The surface this binder covers is mostly one long stretch of loop, with acidic side chains at one end, a run of prolines and hydrophobic residues along its length, and helices at its edges. It belongs to a methyltransferase small domain-containing protein from a Poribacteria bacterium. All structures and binding effects described here are computed predictions, and none has been measured.

Target sequence: MTSFYSVSNIGELYVPVECREAVFARARVKLFAHQDLRHLNRIFTHIRHGGVAVVEGQWERITDVMDYIQRHKQDLVQQSQREVKPRDRKESRGRSTNRALQEALARLVCWADADGILQVEPPLVLPYLLELAGEPPGANEGKPFLLSLTKIQQIQNALVDTYPIPALDASLVASENVLAPRSQETIECFQEALQYVRQDAPAIVADIGCGSGCLTLLARQELGEQVEIYASDLLPEAVATTNLNLQRLFTDSDAVHVMPPGDLFDPFPSHQFDAIIFNAPWVVARVRTRAELAIHDEKQETVKRFFSQVSDFLKPDGTVLLGYADASGPKAIESLEVVMAEAGFKVDTVFKRRVATHRSKGKWEQIRVYVLCRV

The starting design is a helical minibinder of 66 residues: MSEKEERVREILEVLVINYFDWRMNESTALRMVERLAQKYGVPVDELIEELIKIMVEEEERRRRRR

Folding the sequences together gives this model.
Amino acid sequence: MTSFYSVSNIGELYVPVECREAVFARARVKLFAHQDLRHLNRIFTHIRHGGVAVVEGQWERITDVMDYIQRHKQDLVQQSQREVKPRDRKESRGRSTNRALQEALARLVCWADADGILQVEPPLVLPYLLELAGEPPGANEGKPFLLSLTKIQQIQNALVDTYPIPALDASLVASENVLAPRSQETIECFQEALQYVRQDAPAIVADIGCGSGCLTLLARQELGEQVEIYASDLLPEAVATTNLNLQRLFTDSDAVHVMPPGDLFDPFPSHQFDAIIFNAPWVVARVRTRAELAIHDEKQETVKRFFSQVSDFLKPDGTVLLGYADASGPKAIESLEVVMAEAGFKVDTVFKRRVATHRSKGKWEQIRVYVLCRV
Amino acid sequence: MSEKEERVREILEVLVINYFDWRMNESTALRMVERLAQKYGVPVDELIEELIKIMVEEEERRRRRR
């Protein structure tokens, strides 16, 4: 997914898609060099009138500009309020103020480059910048691009928010676009499945669609630190997040190989794995959120593609640990089981948990982790 | 010194400054070096050796200021 577009009225540069092409198409882009940053009201006025402010200089002075805009956000609302229809005015004013502030801060931008360097004084490293923000066209040619302060803060903040995973006795970092698995029942089912296959002493394992690295870490915990684990995800942000969680939790993870991002088995070596982990709901959800792949995301299509590829990567006596949820109904389960059988797999065992989807209304779904072996 | 080699050294210097300013840890810096090595086609071990040299120089520079 491309999250940048070109802005040519101050040279060849790219801006994040959240800066909306329509805003930049009519916007006056103005450069504020380091010495101009003290003129806070001038920068604010330019942004308030719909302009884009490219700011250079010391990071602390740039954040002073952002703080000034935040302190004066009510002046932004007066411009925006003229276009809001008068109903529910008090509630609309609150949301309109937040929207106006967010739109204004998106027009406050700094230079960054494809090496992950924010071009301020002194230069700042934003680890995983491209993984979390996306890669603009021309980044390989060393061209700089503009990044909004809100996006910079999102990147910085992604590294501090953690989610507890009781089965790991640890907390994981999750990024904005890669949700941590919050279904403890799913993790518990995979834990049981891993304990079940542990008796076969698997030596080499793949985690397809690793997300934040939860199941990769769980496999390491349940199968042993010596087990070779290969992990990847469609989303570059997920691969970066998995790497970060490995770094945070272990001083030595030589046996864990986080591959480049890619679709299903594309980033994985042509190994014959002893076990393959695939949690279908997480993988399908990520495919649906990627615009470039949305046209190919039909029900069961991703699962069918997985099964069409898996035999090339699995040892004859290997197992597949397949996560699935019955929220799609009994027909989806029947269809899944047909796909399994047609691919030459039989169900060795199934681990199940019920999860409340709406507790006050008594709605539930069943989480399943299948342990599959070849016929 | 080629333009590519000058860029790589510039980035390593930025990494070192950010490290000593407590803006990243050693593991993150090494992963950035691995990415740099892949992007610019330079052996990882050579970049790690250069990074360590720059780190020693910067540590000495900061110590002398005290």
């Amino acid at each position: 997914m491309t999250s940048f577009y070109s802005v040519s009225n101050i040279g060849e540069l790219y801006v994040p898609v959240e800066c909306r092409e329509a805003v930049f198409a009519r916007a006056r882009v103005k450069l504020f060099a380091h010495q101009d940053l003290r003129h806070l009201n001038r920068i604010f006025t330019h942004i308030r009138h719909g302009g884009v402010a490219v700011v250079e200089g010391q990071w602390e002075r740039i954040t002073d500009v952002m703080d000034y805009i935040q302190r004066h956000k009510q002046d932004l609302v007066q411009q925006s309020q003229r276009e809001v229809k008068p109903r529910d005015r008090k509630e609309s004013r609150g949301r309109s103020t937040n929207r106006a502030l967010q739109e204004a801060l998106a027009r406050l931008v700094c230079w960054a480059d494809a090496d992950g360097i924010l071009q301020v004084e002194p230069p700042l490293v934003l680890p995983y910048l491209l993984e979390l923000a996306g890669e603009p066209p021309g980044a390989n040619e060393g061209k700089p691009f503009l990044l909004s302060l809100t996006k910079i803060q999102q990147i910085q903040n992604a590294l501090v928010d953690t989610y507890p995973i009781p089965a790991l006795d640890a907390s994981l970092v999750a990024s904005e676009n890669v949700l941590a698995p919050r279904s403890q029942e799913t993790i518990e089912c995979f834990q049981e499945a891993l304990q079940y296959v542990r008796q076969d002493a698997p030596a080499i394992v793949a985690d397809i669609g690793c997300g934040s690295g939860c199941l990769t870490l769980l496999a390491r915990q349940e199968l042993g630190e010596q087990v070779e684990i290969y992990a990847s995800d469609l989303l570059p942000e997920a691969v970066a997040t998995t790497n970060l969680n490995l770094q945070r939790l272990f001083t030595d993870s030589d046996a864990v190989h986080v591959m480049p991002p890619g679709d299903l088995f594309d980033p994985f070596p042509s190994h014959q794995f002893d076990a393959i982990i695939f949690n279908a709901p997480w993988v399908v959800a990520r495919v649906r959120t990627r615009a470039e792949l949305a046209i190919h995301d039909e029900k069961q299509e991703t699962v069918k593609r997985f099964f069409s590829q898996v035999s090339d990567f699995l040892k004859p006596d290997g197992t597949v640990l397949l996560g699935y949820a019955d929220a799609s109904g009994p027909k989806a389960i029947e269809s899944l089981e047909v796909v399994m059988a047609e691919a030459g797999f039989k169900v060795d065992t199934v681990f199940k948990r019920r999860v409340a989807t709406h507790r006050s209304k008594g709605k539930w779904e069943q989480i399943r982790v299948y342990v599959l072996c070849r016929v | 010194m080629s333009e590519k080699e000058e860029r790589v050294r510039e980035i390593l210097e930025v990494l070192v400054i950010n490290y000593f300013d407590w803006r990243m840890n050693e593991s993150t810096a090494l992963r950035m070096v691995e990415r740099l090595a892949q992007k610019y086609g330079v052996p990882v071990d050579e970049l790690i050796e250069e990074l360590i040299k720059i780190m020693v120089e910067e540590e000495e520079r900061r110590r002398r200021r005290r």

Two binder helices lie against the loop. On helix 1, R7 and I11 face the acidic end around the target's D115, V14 and L15 meet its hydrophobic residues, and N18 hydrogen-bonds to the backbone of target P123 and V125. Helix 2 supplies T28, M32, R35, K39 and Y40. Each mutant is built on the best design so far, called the current lead, and compared with it. Mutations always refer to the binder.

We begin on helix 1 with R7→M, which is predicted to rank far below the starting design. R7 forms salt bridges with the target's D113 and D115. Methionine is also long and flexible, but it has no charge to offer them. The mutant has no reliable modelled pose, so we cannot say what the new side chain touches.

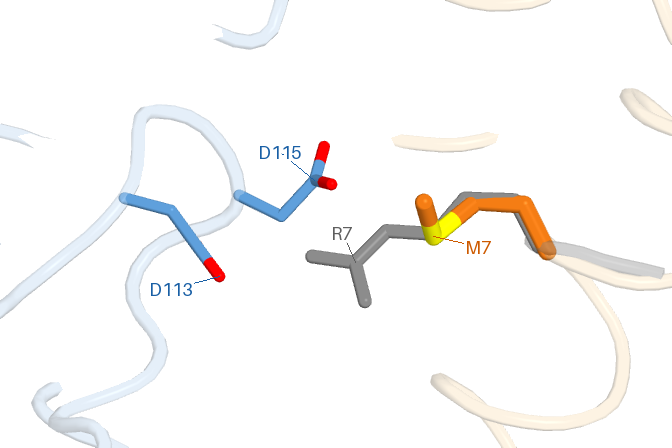
R7→M laid onto the earlier pose beside target D113 and D115, with the old side chain gray, the new one orange and target residues blue. Dashes in these pictures mark polar contacts in a single prediction; only those that persist from model to model count as bonds in the text.

The model suggests that R7→A leaves affinity about where it was. Alanine loses both salt bridges and makes no consistent contact. The binder shifts, however: its D21 and W22 now meet target P122, and W22 also reaches target W59, while its R23 leaves target L124. These new contacts may offset the loss. The salt bridges are therefore dispensable in at least one pose, and lost charge cannot fully explain the methionine result. We keep R7.

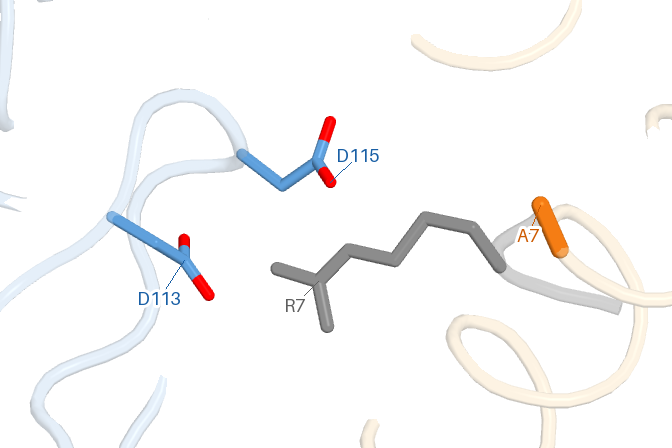
R7→A, shown with target D113 and D115.

With K39→R, on helix 2, the binder is expected to bind about as strongly as the current lead. Lysine forms a salt bridge with target D115. Arginine keeps that bridge and also rests against target A114, in a shifted pose. Either positive side chain seems to serve, and K39 stays.

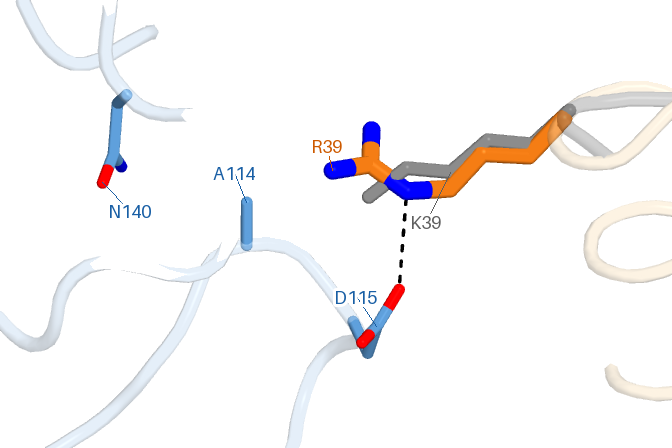
K39→R near target A114, D115 and N140, with the old binder laid onto the new pose.

The double mutant I11→R + K39→E lands far below the current lead in predicted binding. Both original residues touch target D115, I11 by packing and K39 through its charge, and the mutant yields no trustworthy pose. Glutamate would put a negative charge beside an aspartate, and arginine may fit poorly in the space isoleucine fills. Either could be responsible, so this pair cannot assign the blame.

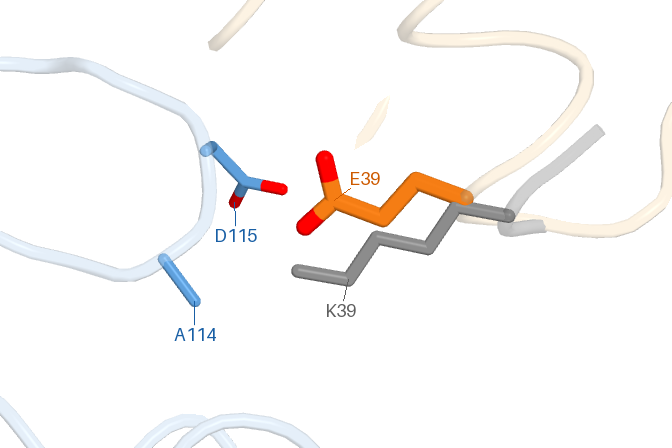
K39→E from the double mutant, laid onto the earlier pose beside target A114 and D115.

For R7→E + K39→L, modelled affinity is far lower than the lead's, and again the binder finds no dependable placement. Together these mutations remove the residues that form salt bridges with target D113 and D115, and bring in a negative charge. An electrostatic mismatch is a reasonable inference, though the two effects cannot be separated. The starting design remains the lead.

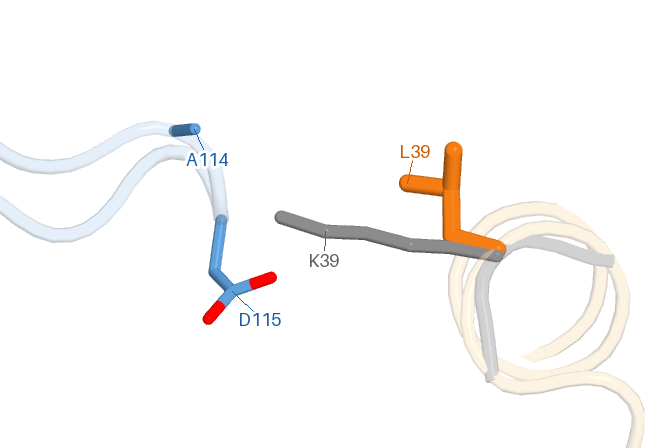
K39→L from the double mutant, laid onto the earlier pose beside target A114 and D115.

At the end of helix 1, W22→Y gives a mutant predicted to bind far more strongly than the current lead. Tryptophan has no stable contact in the starting pose. After a shift of the binder, tyrosine lies against target W59, P122 and L124 and hydrogen-bonds to the backbone of P122, while binder R23 gives up its packing on L124. Aromatic rings stack well on proline, and tyrosine's hydroxyl can satisfy an exposed backbone group. This combination plausibly explains the gain, especially as tryptophan reaches W59 and P122 in the R7→A mutant without that hydrogen bond or a net benefit. W22→Y becomes the current lead.

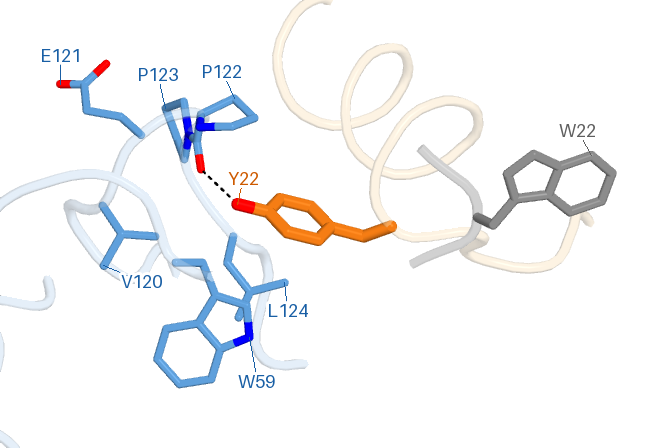
W22→Y among target W59, P122, L124 and neighbouring loop residues, with the old binder laid onto the new pose.

Assessed against the target, V14→I + L36→T is predicted to rank above the current lead. Isoleucine touches the same target residues as valine, I117 and P123, and its extra carbon may fill that hydrophobic spot more fully. Position 36, on helix 2, has no lasting target contact as either leucine or threonine. Elsewhere, binder R31 gains a contact with target Y128. Position 14 is the easier explanation to picture, but threonine could act indirectly by adjusting how the helices sit, and neither mutation is tested alone. Both are carried forward.

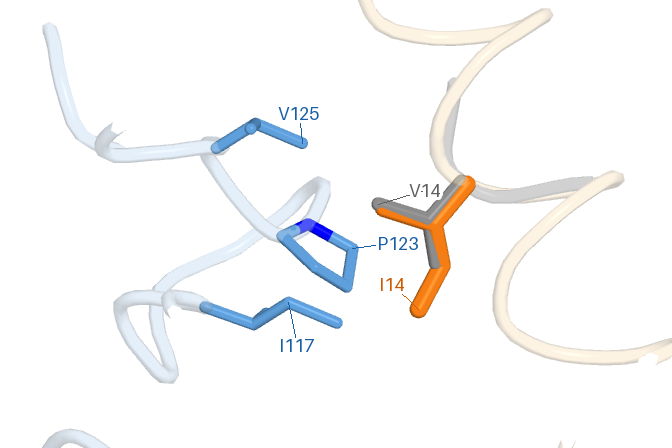
V14→I, shown with target I117, P123 and V125.

According to the model, T28→P + R31→F leaves affinity essentially unchanged. On helix 2, proline takes over threonine's contact with target P127. Phenylalanine keeps arginine's contact with target Y128 and extends to E131 and L244. Touching more residues does not necessarily improve predicted binding, and the pair is not adopted.

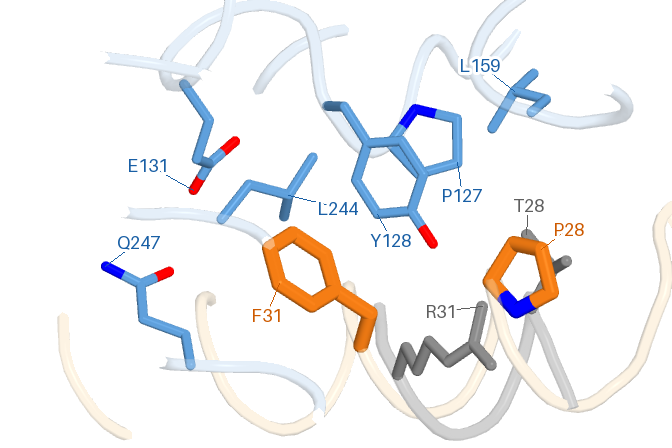
T28→P + R31→F, shown with target residues including P127, Y128, E131 and L244.

Taken alone, R31→F is also expected to bind about as tightly as the current lead. The ring now lies against target P127 and Y128, where arginine meets only Y128. Both side chains offer a flat group to an aromatic neighbour, which may be why they are interchangeable. Comparison with the double mutant suggests that T28→P has little effect either. R31 is retained.

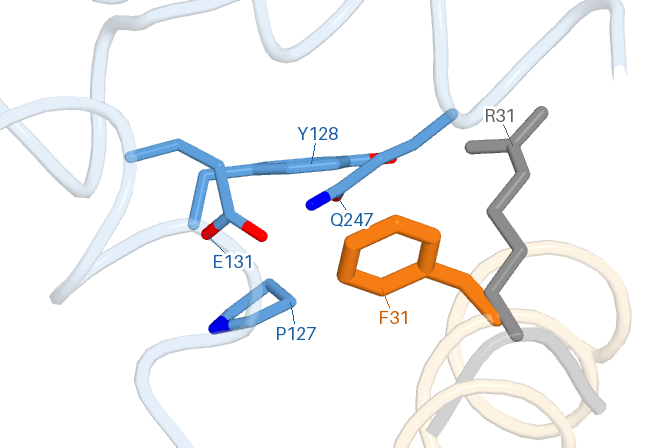
R31→F, shown with target P127, Y128, E131 and Q247.

One turn along helix 2, M32→L falls below the current lead in predicted binding. Methionine spans target V125 and P127, whereas leucine touches only P127, and the pose shifts. Both residues are hydrophobic, so shape is the likely issue: the longer, unbranched methionine can reach a surface that leucine apparently cannot. M32 stays.

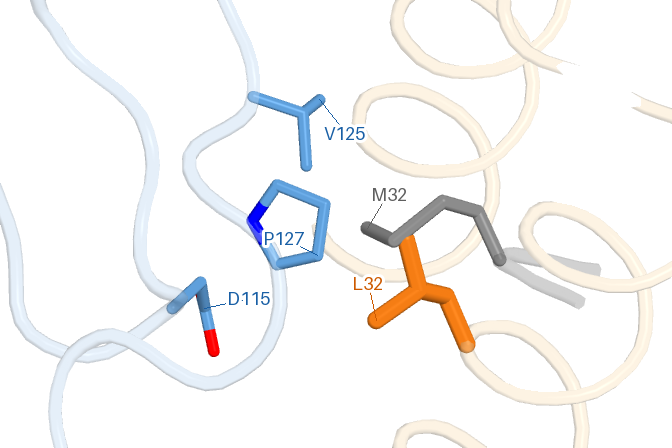
M32→L, shown with target D115, V125 and P127.

Calculated affinity for I52→E stays roughly where it was. Position 52 is on helix 3, and neither residue there makes a persistent contact with the target. Even this large chemical change seems to pass unnoticed at the interface, although that says little about the stability of the binder itself. The lead keeps I52.

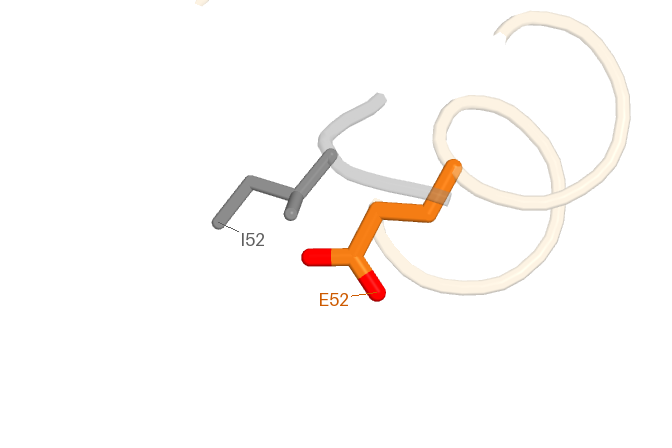
I52→E, with no target residue close enough to be drawn.

Returning to helix 1, R7→F is predicted to bind far less strongly than the current lead. Arginine here both bridges target D113 and D115 and packs against D115. With phenylalanine, no convincing pose emerges. Since alanine is tolerated in the starting design while methionine is not, we can infer that the trouble lies in placing a large nonpolar group against the aspartates, where it could shut out water without pairing their charges. R7 is kept.

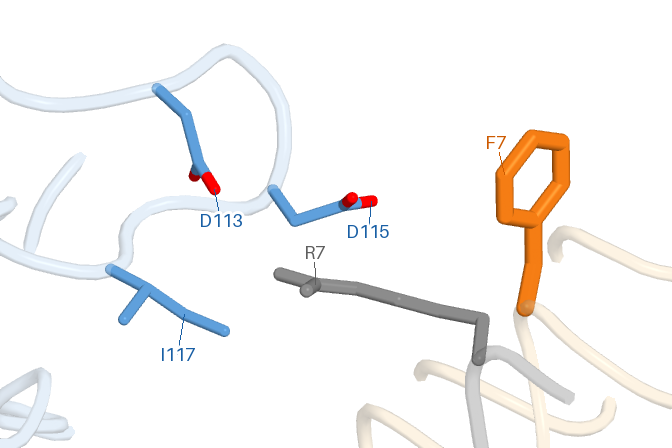
R7→F laid onto the earlier pose beside target D113, D115 and I117.

The mutation I11→T puts the design far below the current lead in predicted binding. Isoleucine packs against target D115, and the smaller, polar threonine loses that contact. The damage spreads: binder L15 leaves target V125, R31 leaves Y128, and K39 loses a hydrogen bond to the backbone of A114. I11 probably helps seat both helices on the loop, a larger role than its one contact would suggest. The mutation is dropped.

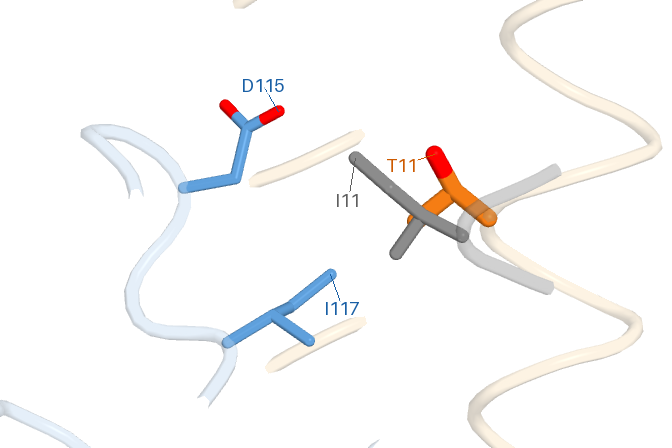
I11→T, shown with target D115 and I117.

The best design overall carries V14→I + W22→Y + L36→T. It is predicted to bind far better than the start, and its interface is modelled with confidence.

Final sequence: MSEKEERVREILEILVINYFDYRMNESTALRMVERTAQKYGVPVDELIEELIKIMVEEEERRRRRR

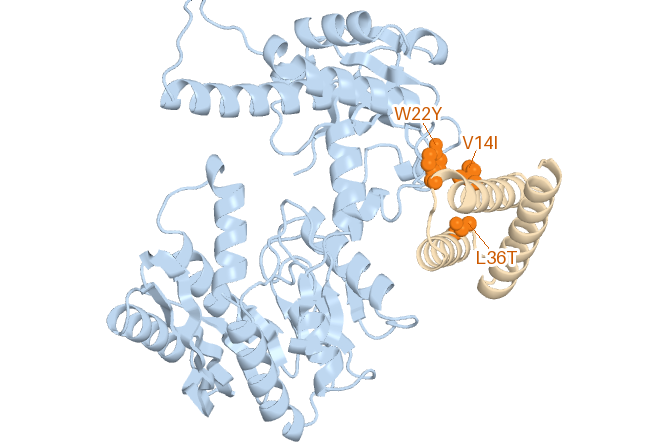
The final complex, with the target pale blue, the binder pale orange and the side chains that differ from the start as orange spheres.

What, then, does this target want? At the acidic end, the predictions favor positive side chains facing target D113 and D115: arginine at binder position 7, although alanine is tolerated in a shifted pose, and lysine or arginine at 39. I11 packs beside them, and Y40 hydrogen-bonds to D115. The predictions argue against large nonpolar residues at 7 and against threonine at 11. Acidic residues at 7 or 39 also look unwise, though they appear only in double mutants.

Along the hydrophobic run, the predictions favor well-fitted shapes. Tyrosine at binder position 22 gives the clearest gain, packing with target W59, P122 and L124 while bonding to the loop's backbone. Methionine at 32 is preferred to leucine over target V125 and P127, and isoleucine at 14, supported only together with T36, covers target I117 and P123. The binder's N18 backbone hydrogen bonds and the R35 salt bridge to target E131 are present in both the starting and final designs, but are untested. Positions 28, 31 and 52 accept the substitutions tried, with no predicted gain.